The target is a bacterial carrier domain-containing protein, or possibly one domain of it. The site in question combines a largely helical surface bearing hydrophobic side chains with neighbouring loops that carry acidic residues.

Target sequence: MSTNDIREAILRALRRIAPEADPASIDPARPLREQVDLDSVDFLNFLIGVHQELGVEVPEEDYPQVATLAGCVAYVEARMPAAG

The binder is an antibody Fv, which starts as: VH: QVQLVQSGAEVKKPGASVKVSCKAFGYTYDNYLIHWVRQAPGQGLEWVGWIFFGSSITRYAQKFQGRVTMTRDTSISTAYMELSRLRSDDTAVYYCARLVLNGRGYSESWGQGTMVTVSS VL: DIQMTQSPSSVSASVGDRVTIACQASQYISKDLNWYQQRPGKAPQLLIYKASRLQSGVPSRFSGSGSGTDFTLTINSLQPEDFATYYCQQYLLLPYTFGGGTKLEIK

Modelled complex:
């Protein structure tokens, strides 16, 4: 998958939890929870959605790495199963 | 509303294991969390862990890590909590609670509780 | 672990009174706080999530406020059925932790 494909899948997972979120308005470098009104249960549900879309599970100790959209993309890219 | 029915009271000796069930009745989705919370007699509430019913992903409080296992059976809408190597300070009422994860709305329902008594 | 401190530990009040219960977290928890009601001999029931949002079916006399470390549950017109113990719970970081509880007694 391309980086853009990963980003779009992550944004789909976000929109399932927060359908009012505007993808074009999300600053990839700012924490998602500062830009979208998510609590920790919403965030967990988002990460479950990322796992469903992309096959990557995020353990609790890694939550700081995935606080931003850019962090999520980088995290998934580093852990995606090898293509082919 | 969803009704959660837990298995009956248990009396166990130190060193034994107990497995408590929590069955959901009524309309259910697979996309929900089951939390397990215990309450020792006359005491407050203590979170034990949760299981995501859809995928069996689990998280446990560190003090129970290695002694607790949470599982589920989607065919009968039932979650389980097994606690091993029981000791007297595990005596408590064990509750299951279901949190629905559809969108942003919160809906949480609790089972009636299961008394587990550990005595020699 | 995040410690949750409730005050007061108990309170007596009359039907119709306004009651306020405080909850303080040992560290920043944003708005990731639940309030639970537990009537004697019953399972806990969720009242408020995300510090201020009422669960469906919860009477509007209950309200929650706060962010960061300091949170408040308010009951505006106390009813006889509100006799219970109230717990706050943080859910920002595992393990989720509860306050010690506030027992509300109706005079």
């Amino acid at each position: 998958m391309s980086t853009n494909d990963i980003r779009e899948a992550i944004l789909r997972a976000l929109r399932r939890i927060a359908p009012e979120a505007d993808p074009a308005s999300i600053d990839p470098a700012r924490p998602l929870r500062e830009q979208v009104d998510l609590d920790s249960v919403d965030f967990l549900n988002f990460l479950i959605g990322v796992h469903q879309e992309l096959g990557v599970e995020v353990p609790e100790e890694d939550y700081p790495q995935v606080a931003t959209l850019a962090g999520c993309v980088a995290y998934v890219e580093a852990r995606m199963p090898a293509a082919g | 509303q969803v009704q959660l029915v837990q298995s009956g009271a248990e009396v166990k000796k130190p060193g034994a294991s107990v497995k408590v069930s929590c069955k959901a009745f009524g309309y259910t989705y697979d996309n929900y969390l089951i939390h397990w919370v215990r309450q020792a007699p006359g005491q407050g509430l203590e979170w034990v862990g949760w299981i995501f019913f859809g995928s069996s992903i689990t998280r446990y409080a560190q003090k129970f890590q290695g002694r607790v296992t949470m599982t589920r059976d989607t065919s009968i809408s039932t979650a389980y909590m097994e606690l091993s190597r029981l000791r007297s300070d595990d005596t408590a009422v064990y509750y299951c609670a279901r949190l629905v994860l559809n969108g942003r709305g919160y809906s949480e329902s609790w089972g009636q509780g299961t008394m587990v008594t550990v005595s020699s | 672990d995040i410690q949750m401190t409730q005050s007061p530990s108990s309170v007596s009040a009359s039907v119709g009174d306004r009651v306020t219960i405080a909850c303080q977290a040992s560290q920043y928890i944003s708005k990731d706080l639940n309030w639970y009601q537990q009537r004697p001999g019953k399972a806990p029931q969720l009242l408020i999530y995300k510090a201020s949002r009422l669960q469906s079916g919860v009477p509007s006399r209950f309200s929650g406020s706060g962010s960061g470390t300091d949170f408040t549950l308010t009951i505006n017109s106390l009813q006889p059925e509100d006799f219970a113990t109230y717990y706050c719970q943080q859910y920002l970081l595992l393990p989720y932790t509860f306050g010690g509880g506030t027992k509300l007694e109706i005079k």

All structures and binding changes here are computed, not measured, and reflect how a predictive model judges each variant's interface. Numbering is sequential along each chain rather than following an antibody scheme. Binder residues are marked VH or VL, and unmarked ones belong to the target.

At the start, VH L33, W50, F52, L99 and L101 cover the target's V41, L44, N45 and I48. VL D32, K50, R53 and Y91 engage the polar patch around the target's D37, D39, S40 and D42.

## Candidate 1

What happens when the starting design receives VH F52Y and VH G103P?

The pair is predicted to stabilize the complex and becomes the running best. In CDR-H2, tyrosine keeps phenylalanine's packing against I48 and adds a hydrogen bond to Q52. In CDR-H3, glycine only grazes R16 and I17, whereas proline rests against I17 and may stiffen the loop. Either gain could matter, and this candidate cannot separate them.

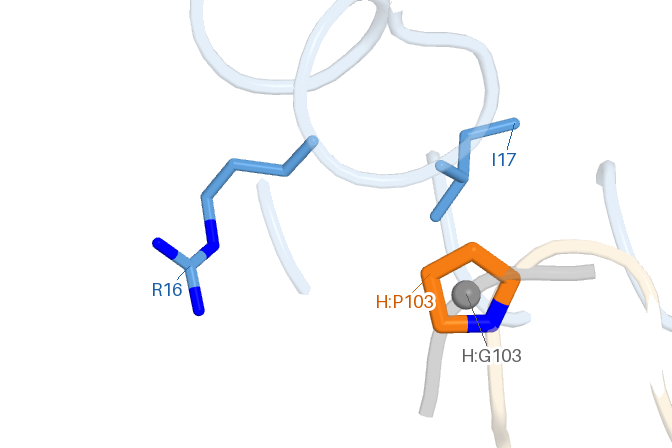
VH G103P is shown beside target R16 and I17, with the old residue in gray, the new one in orange and the target's residues in blue. Each close-up shows one of several predicted models, with close polar atoms joined by dashes; the text goes by what most predictions agree on, which may be fewer bonds.

## Candidate 2

How does the running best respond to VH L101N with VL K31E?

It ranks far lower, and both replacements are dropped. Beforehand, VH L101 in CDR-H3 lies against N45, and VL K31 in CDR-L1 forms a salt bridge with D37. The variant cannot be placed reliably, so its contacts are unknown. Plausibly, asparagine gives up useful nonpolar surface while glutamate turns attraction to D37 into repulsion.

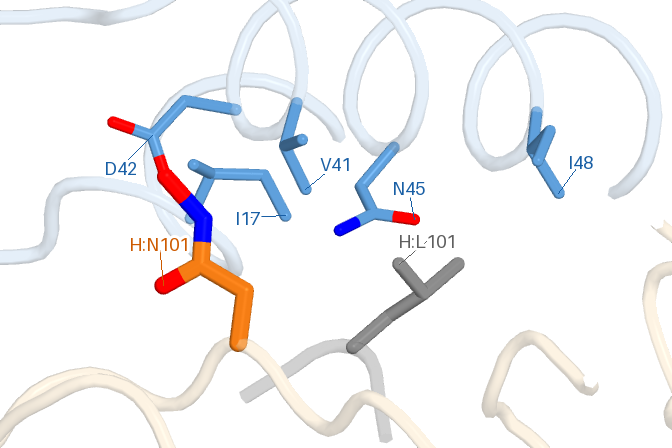
VH L101N is shown with target I17, V41, D42, N45 and I48.

## Candidate 3

What is the effect of combining VH Y52F, S56G, N102L and P103G?

The set comes out behind in the prediction and is not kept. It undoes both replacements of candidate 1, losing the hydrogen bond to Q52 and most of the contact with I17. VH positions 56 and 102 make no lasting contact before or after. Gains elsewhere, including a salt bridge from VH R104 to D42, apparently do not compensate.

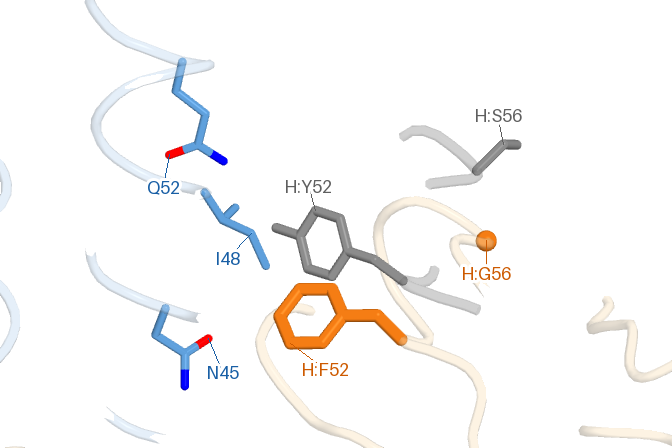
VH Y52F and S56G are shown with target N45, I48 and Q52.

## Candidate 4

How does VH N31F, in CDR-H1, fare alone?

It is predicted to be harmful, so candidate 1 stands. Asparagine only skims N45 and I48, while phenylalanine settles against H51 and Q52. The binder shifts, bringing VH L33 onto I48 and VH Y52 onto H51. However, VH L99 leaves V41, VH P103 leaves I17, and VL D32 loses its salt bridge to R33. The new packing seems not to repay these losses.

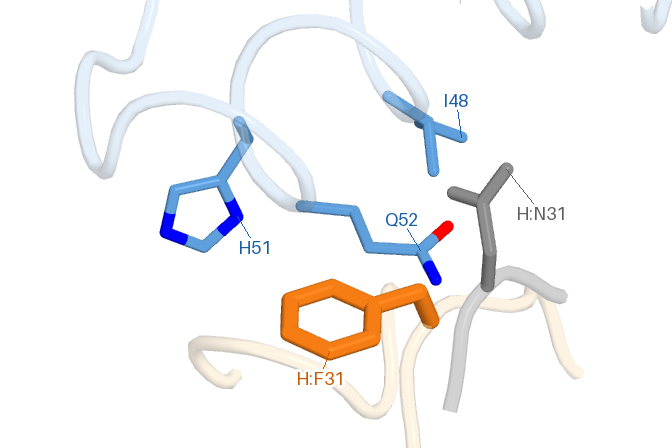
VH N31F is shown with target I48, H51 and Q52, with the earlier binder superimposed on the new pose.

## Candidate 5

What follows from VH Y52R, S55A, L101S and P103G together?

They are predicted to destabilize the complex greatly and are discarded. The replaced residues supply packing against I48, N45 and I17, a hydrogen bond to Q52 and a faint contact with H51. No dependable arrangement emerges for the variant. Removing several nonpolar surfaces at once is a likely cause, though no single replacement can be blamed.

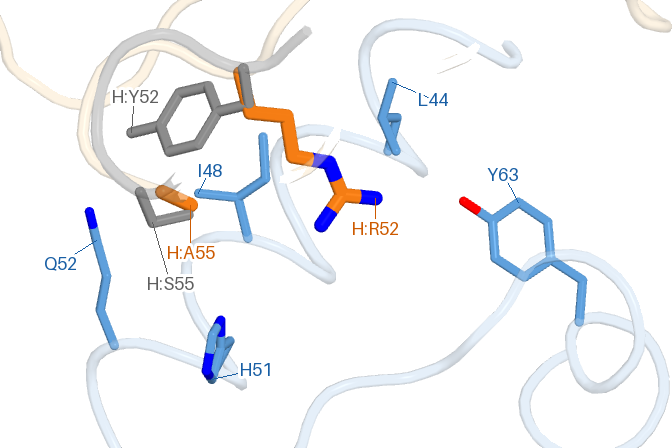
VH Y52R and S55A are shown with target L44, I48, H51, Q52 and Y63.

## Candidate 6

What does VH Y106R do in CDR-H3?

It is predicted to be beneficial and joins the running best. Tyrosine hydrogen-bonds to D39 and leans on V41. Arginine keeps the V41 contact and forms salt bridges with both D39 and D42. Its long hydrocarbon stem and positive tip appear well suited to a spot where a valine sits between aspartates.

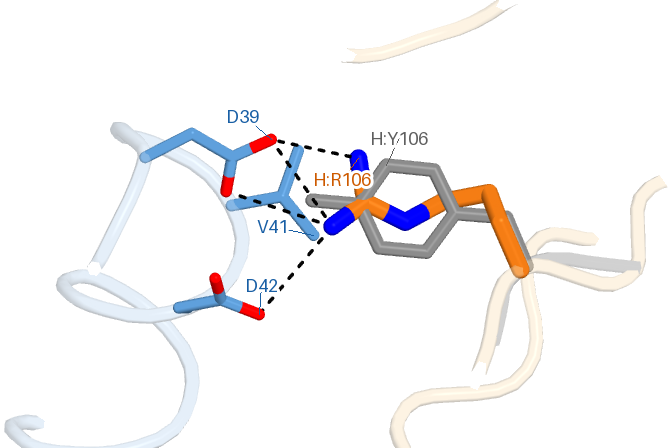
VH Y106R is shown with target D39, V41 and D42.

## Candidate 7

Where does a candidate with VH N31F, R59K, L99Q and R104G rank?

It ranks higher, and all four replacements are carried forward. VH F31 again meets H51 and Q52, and the binder shifts much as in candidate 4, with VH Y52 now hydrogen-bonding to H51. In CDR-H2, VH K59 forms a salt bridge with E60, which the arginine only brushes. In CDR-H3, VH Q99 gives up leucine's close contact with V41, and VH G104 loses a marginal one with P19.

VH N31F is predicted to be harmful alone in the earlier background, so context may matter. The new salt bridge or the presence of VH R106 could offset the cost of the shift, but neither explanation is tested separately.

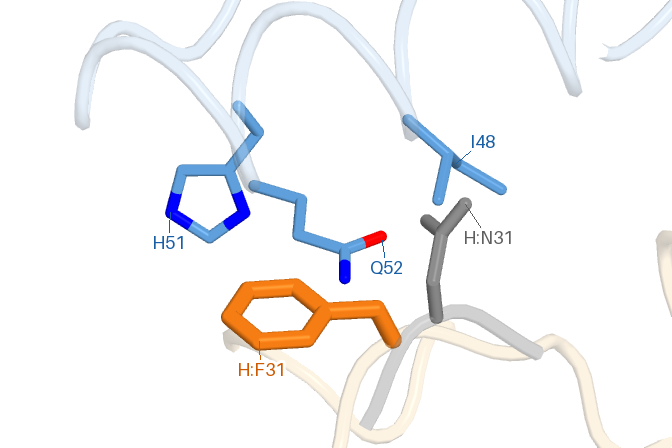
VH N31F is shown beside target I48, H51 and Q52, with the previous binder laid onto the new pose.

## Candidate 8

What comes of pairing VH G54L with VL L92K?

The pair is predicted to be strongly deleterious, leaving candidate 7 as the running best. VH G54 in CDR-H2 lies just within reach of H51, as VL L92 in CDR-L3 does of S40. The variant's placement is too uncertain to interpret. Leucine might distort a turn that needs glycine, or lysine might be poorly accommodated near the target's R33.

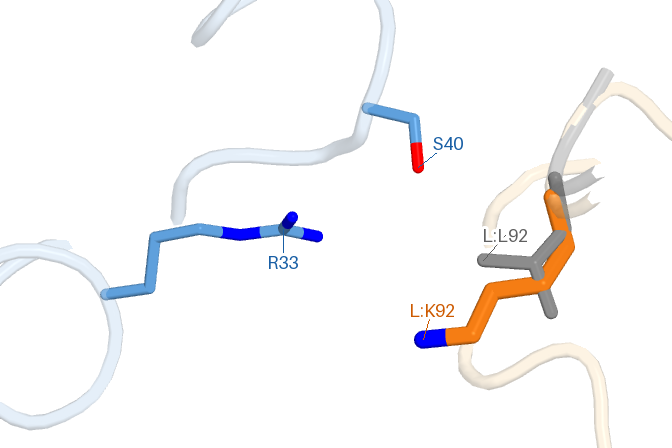
VL L92K is shown with target R33 and S40.

## Candidate 9

How do VH S55A, K59R, L101S and R106Y perform as a group?

They come out far behind in the prediction and are set aside. VH A55 still touches E57 but lacks serine's hydrogen bond to it. VH S101 retains contact with N45 but not I17, and VH Y106 loses the salt bridges to D39 and D42. VH R59 preserves the bridge to E60, making it a less likely cause. A cost at VH 106 would agree with candidate 6.

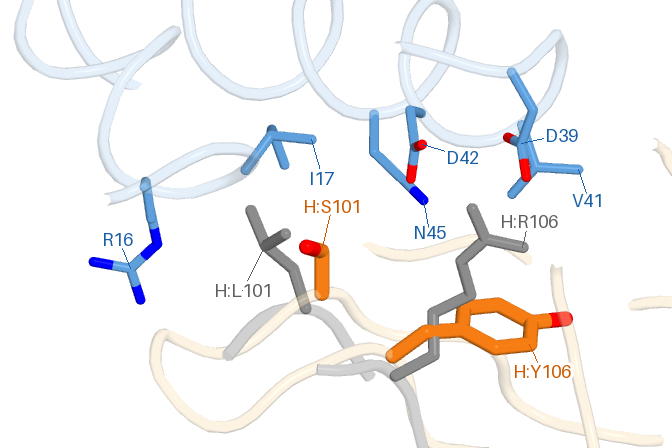
VH R106Y and L101S are shown with target R16, I17, D39, V41, D42 and N45.

## Candidate 10

What happens with VH Y29S and D30T in CDR-H1?

They are predicted to be about neutral, and the running best is unchanged. Neither position holds a steady contact with the target before or after, which probably explains why removing a ring and a charge matters so little.

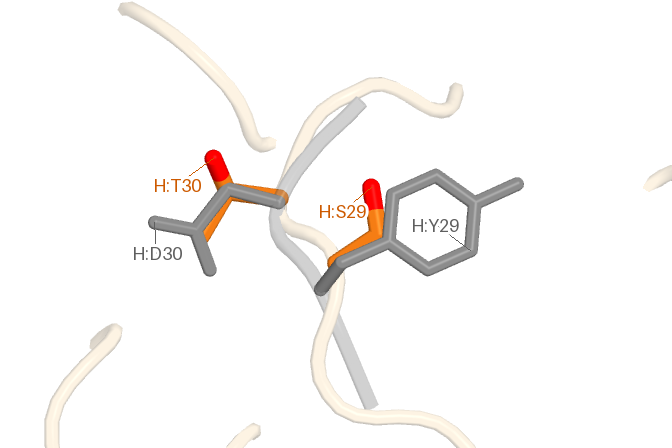
VH Y29S and D30T are shown, with no target residue near enough to draw.

## Candidate 11

How does VH Y52H combined with VH L101S compare?

It ranks lower and is not adopted. Histidine stays on I48 but loses tyrosine's packing and hydrogen bond with H51. Serine only grazes R16, D42 and N45, where leucine fits against I17 and N45. VH F31 leaves H51 and picks up R16, N45 and I48, while VH L33 loses I48 and VH S55 loses its bond to E57. The smaller side chains seem to support the surrounding contacts less well.

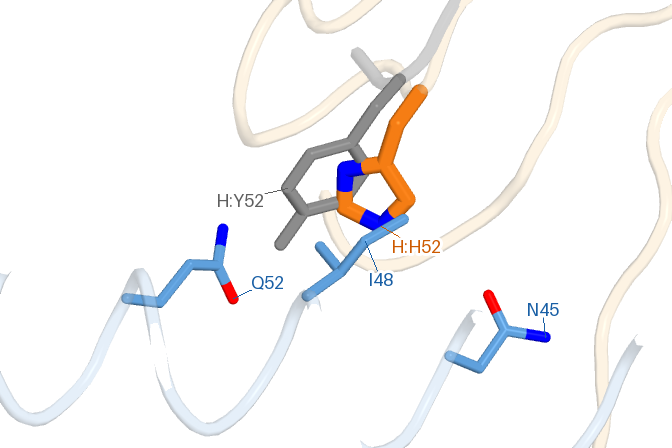
VH Y52H is shown with target N45, I48 and Q52, with the earlier binder superimposed on the new pose.

## Candidate 12

What does the single replacement VH Y52Q do?

It is predicted to destabilize the complex, so tyrosine stays. Glutamine reaches I48, but the contacts with H51 disappear, as does the hydrogen bond from VH S55 to E57. Hydrogen-bonding ability alone thus seems insufficient. Tyrosine's rigid ring probably both supplies packing surface and positions its hydroxyl.

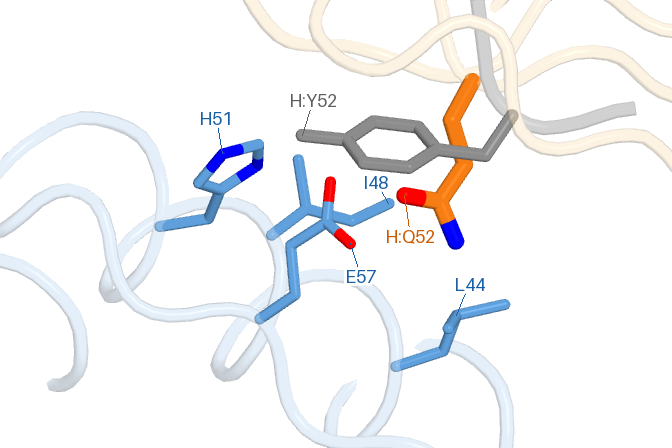
VH Y52Q is shown with target L44, I48, H51 and E57.

## Candidate 13

How does VH G54I affect the running best?

It is predicted to be very harmful, and glycine is retained. A glancing contact with H51 becomes a glancing contact with Q52, and VH L33 comes off I48. These small changes hardly explain so large an effect. Glycine permits backbone angles that are difficult for branched isoleucine, so loop shape may be responsible, which would also fit candidate 8.

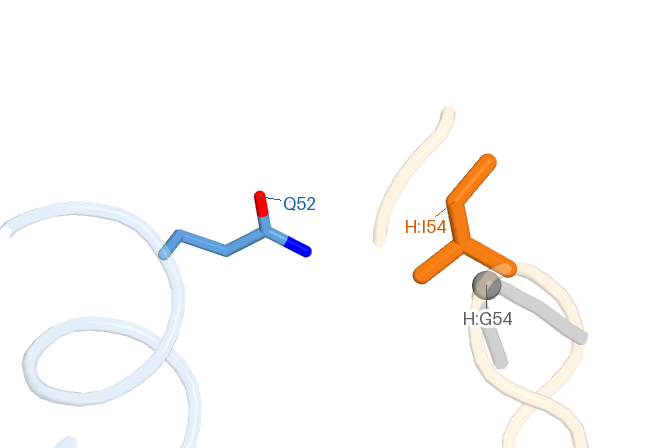
VH G54I is shown with target Q52, with the previous binder laid onto the new pose.

## Candidate 14

What results from VH F31T, W50M and Y52V together with VL D32N?

The candidate ranks far lower and is dropped. In the running best, VH F31 and Y52 cover the target's I48, H51 and Q52, VH W50 lightly touches L44, and VL D32 hydrogen-bonds to S40. The model finds no convincing fit for the variant. Asparagine could ease the repulsion between VL D32 and D39, but losing so much aromatic surface may outweigh any relief.

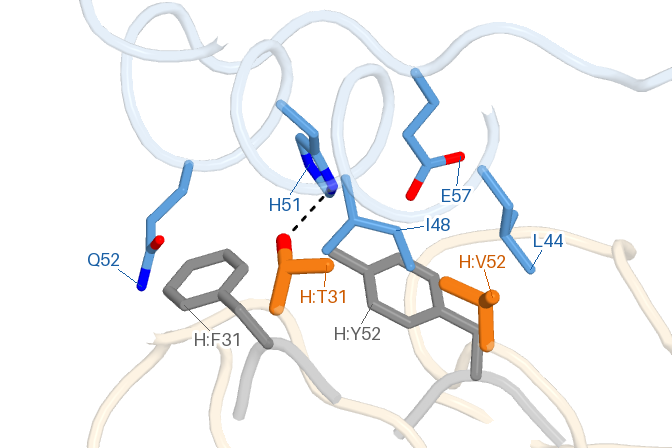
VH Y52V and F31T are shown with target L44, I48, H51, Q52 and E57.

## Candidate 15

How do VH F31L and S55W fare alongside VL D32L and R53K?

They are predicted to be highly deleterious, and none is kept. The original residues provide, respectively, packing against H51 and Q52, a hydrogen bond to E57, hydrogen bonds to S40 and a salt bridge to D37. Without a trustworthy structure for the variant, the reasons are conjecture: tryptophan may crowd CDR-H2, and leucine cannot replace aspartate's side-chain hydrogen bonds.

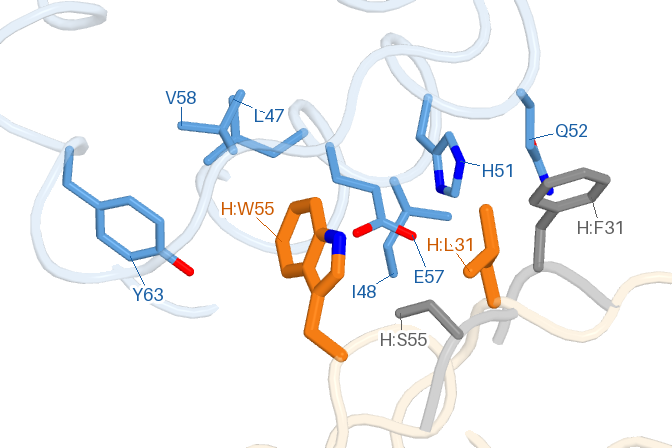
VH F31L and S55W are shown with target L47, I48, H51, Q52, E57, V58 and Y63.

## Candidate 16

What is the effect of VH G105V in CDR-H3?

It comes out behind in the prediction and is not retained. Neither residue makes a persistent contact with the target, so contacts do not explain the result. Valine may restrict the backbone next to VH R106.

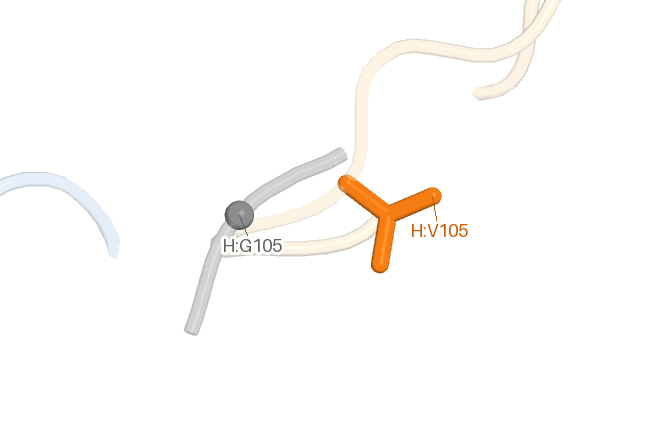
VH G105V is shown, with no target residue near enough to draw.

## What the target wants

Candidate 7 is the overall best, carrying VH N31F, F52Y, R59K, L99Q, G103P, R104G and Y106R with VL unchanged. It ranks far higher than the start, and its interface is predicted with moderate confidence.

Final sequence: VH: QVQLVQSGAEVKKPGASVKVSCKAFGYTYDFYLIHWVRQAPGQGLEWVGWIYFGSSITKYAQKFQGRVTMTRDTSISTAYMELSRLRSDDTAVYYCARQVLNPGGRSESWGQGTMVTVSS VL: DIQMTQSPSSVSASVGDRVTIACQASQYISKDLNWYQQRPGKAPQLLIYKASRLQSGVPSRFSGSGSGTDFTLTINSLQPEDFATYYCQQYLLLPYTFGGGTKLEIK

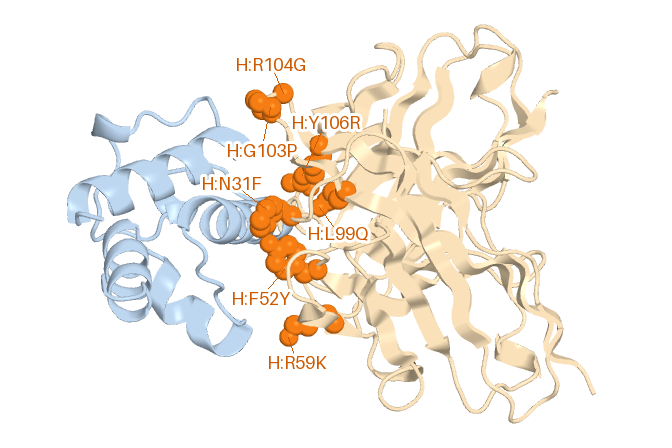
The final complex is shown with the target in pale blue, the binder in pale orange and the side chains that differ from the start as orange spheres.

The predictions favor positive side chains facing the target's acids: VH R106 at D39 and D42, VH K59 at E60, and VL K31, K50 and R53 around D37. Of these, only VH R106 is supported by an isolated replacement. Hydrogen bonds from VL D32 to S40, VL Y91 to D39 and VH S55 to E57 complete the polar contacts.

On the helical surface, they favor tyrosine at VH 52 against I48 and H51, with leucines at VH 33 and 101 covering L44, I48, I17 and N45. Phenylalanine at VH 31 fits against H51 and Q52, but comes out ahead only in combination.

They disfavor bulky replacements for VH G54 and G105, even though these glycines make little or no contact, and they disfavor giving up VH Y52. Small polar residues at VH 101 and an added negative charge near D37 also look unfavorable, although that evidence comes only from combined replacements.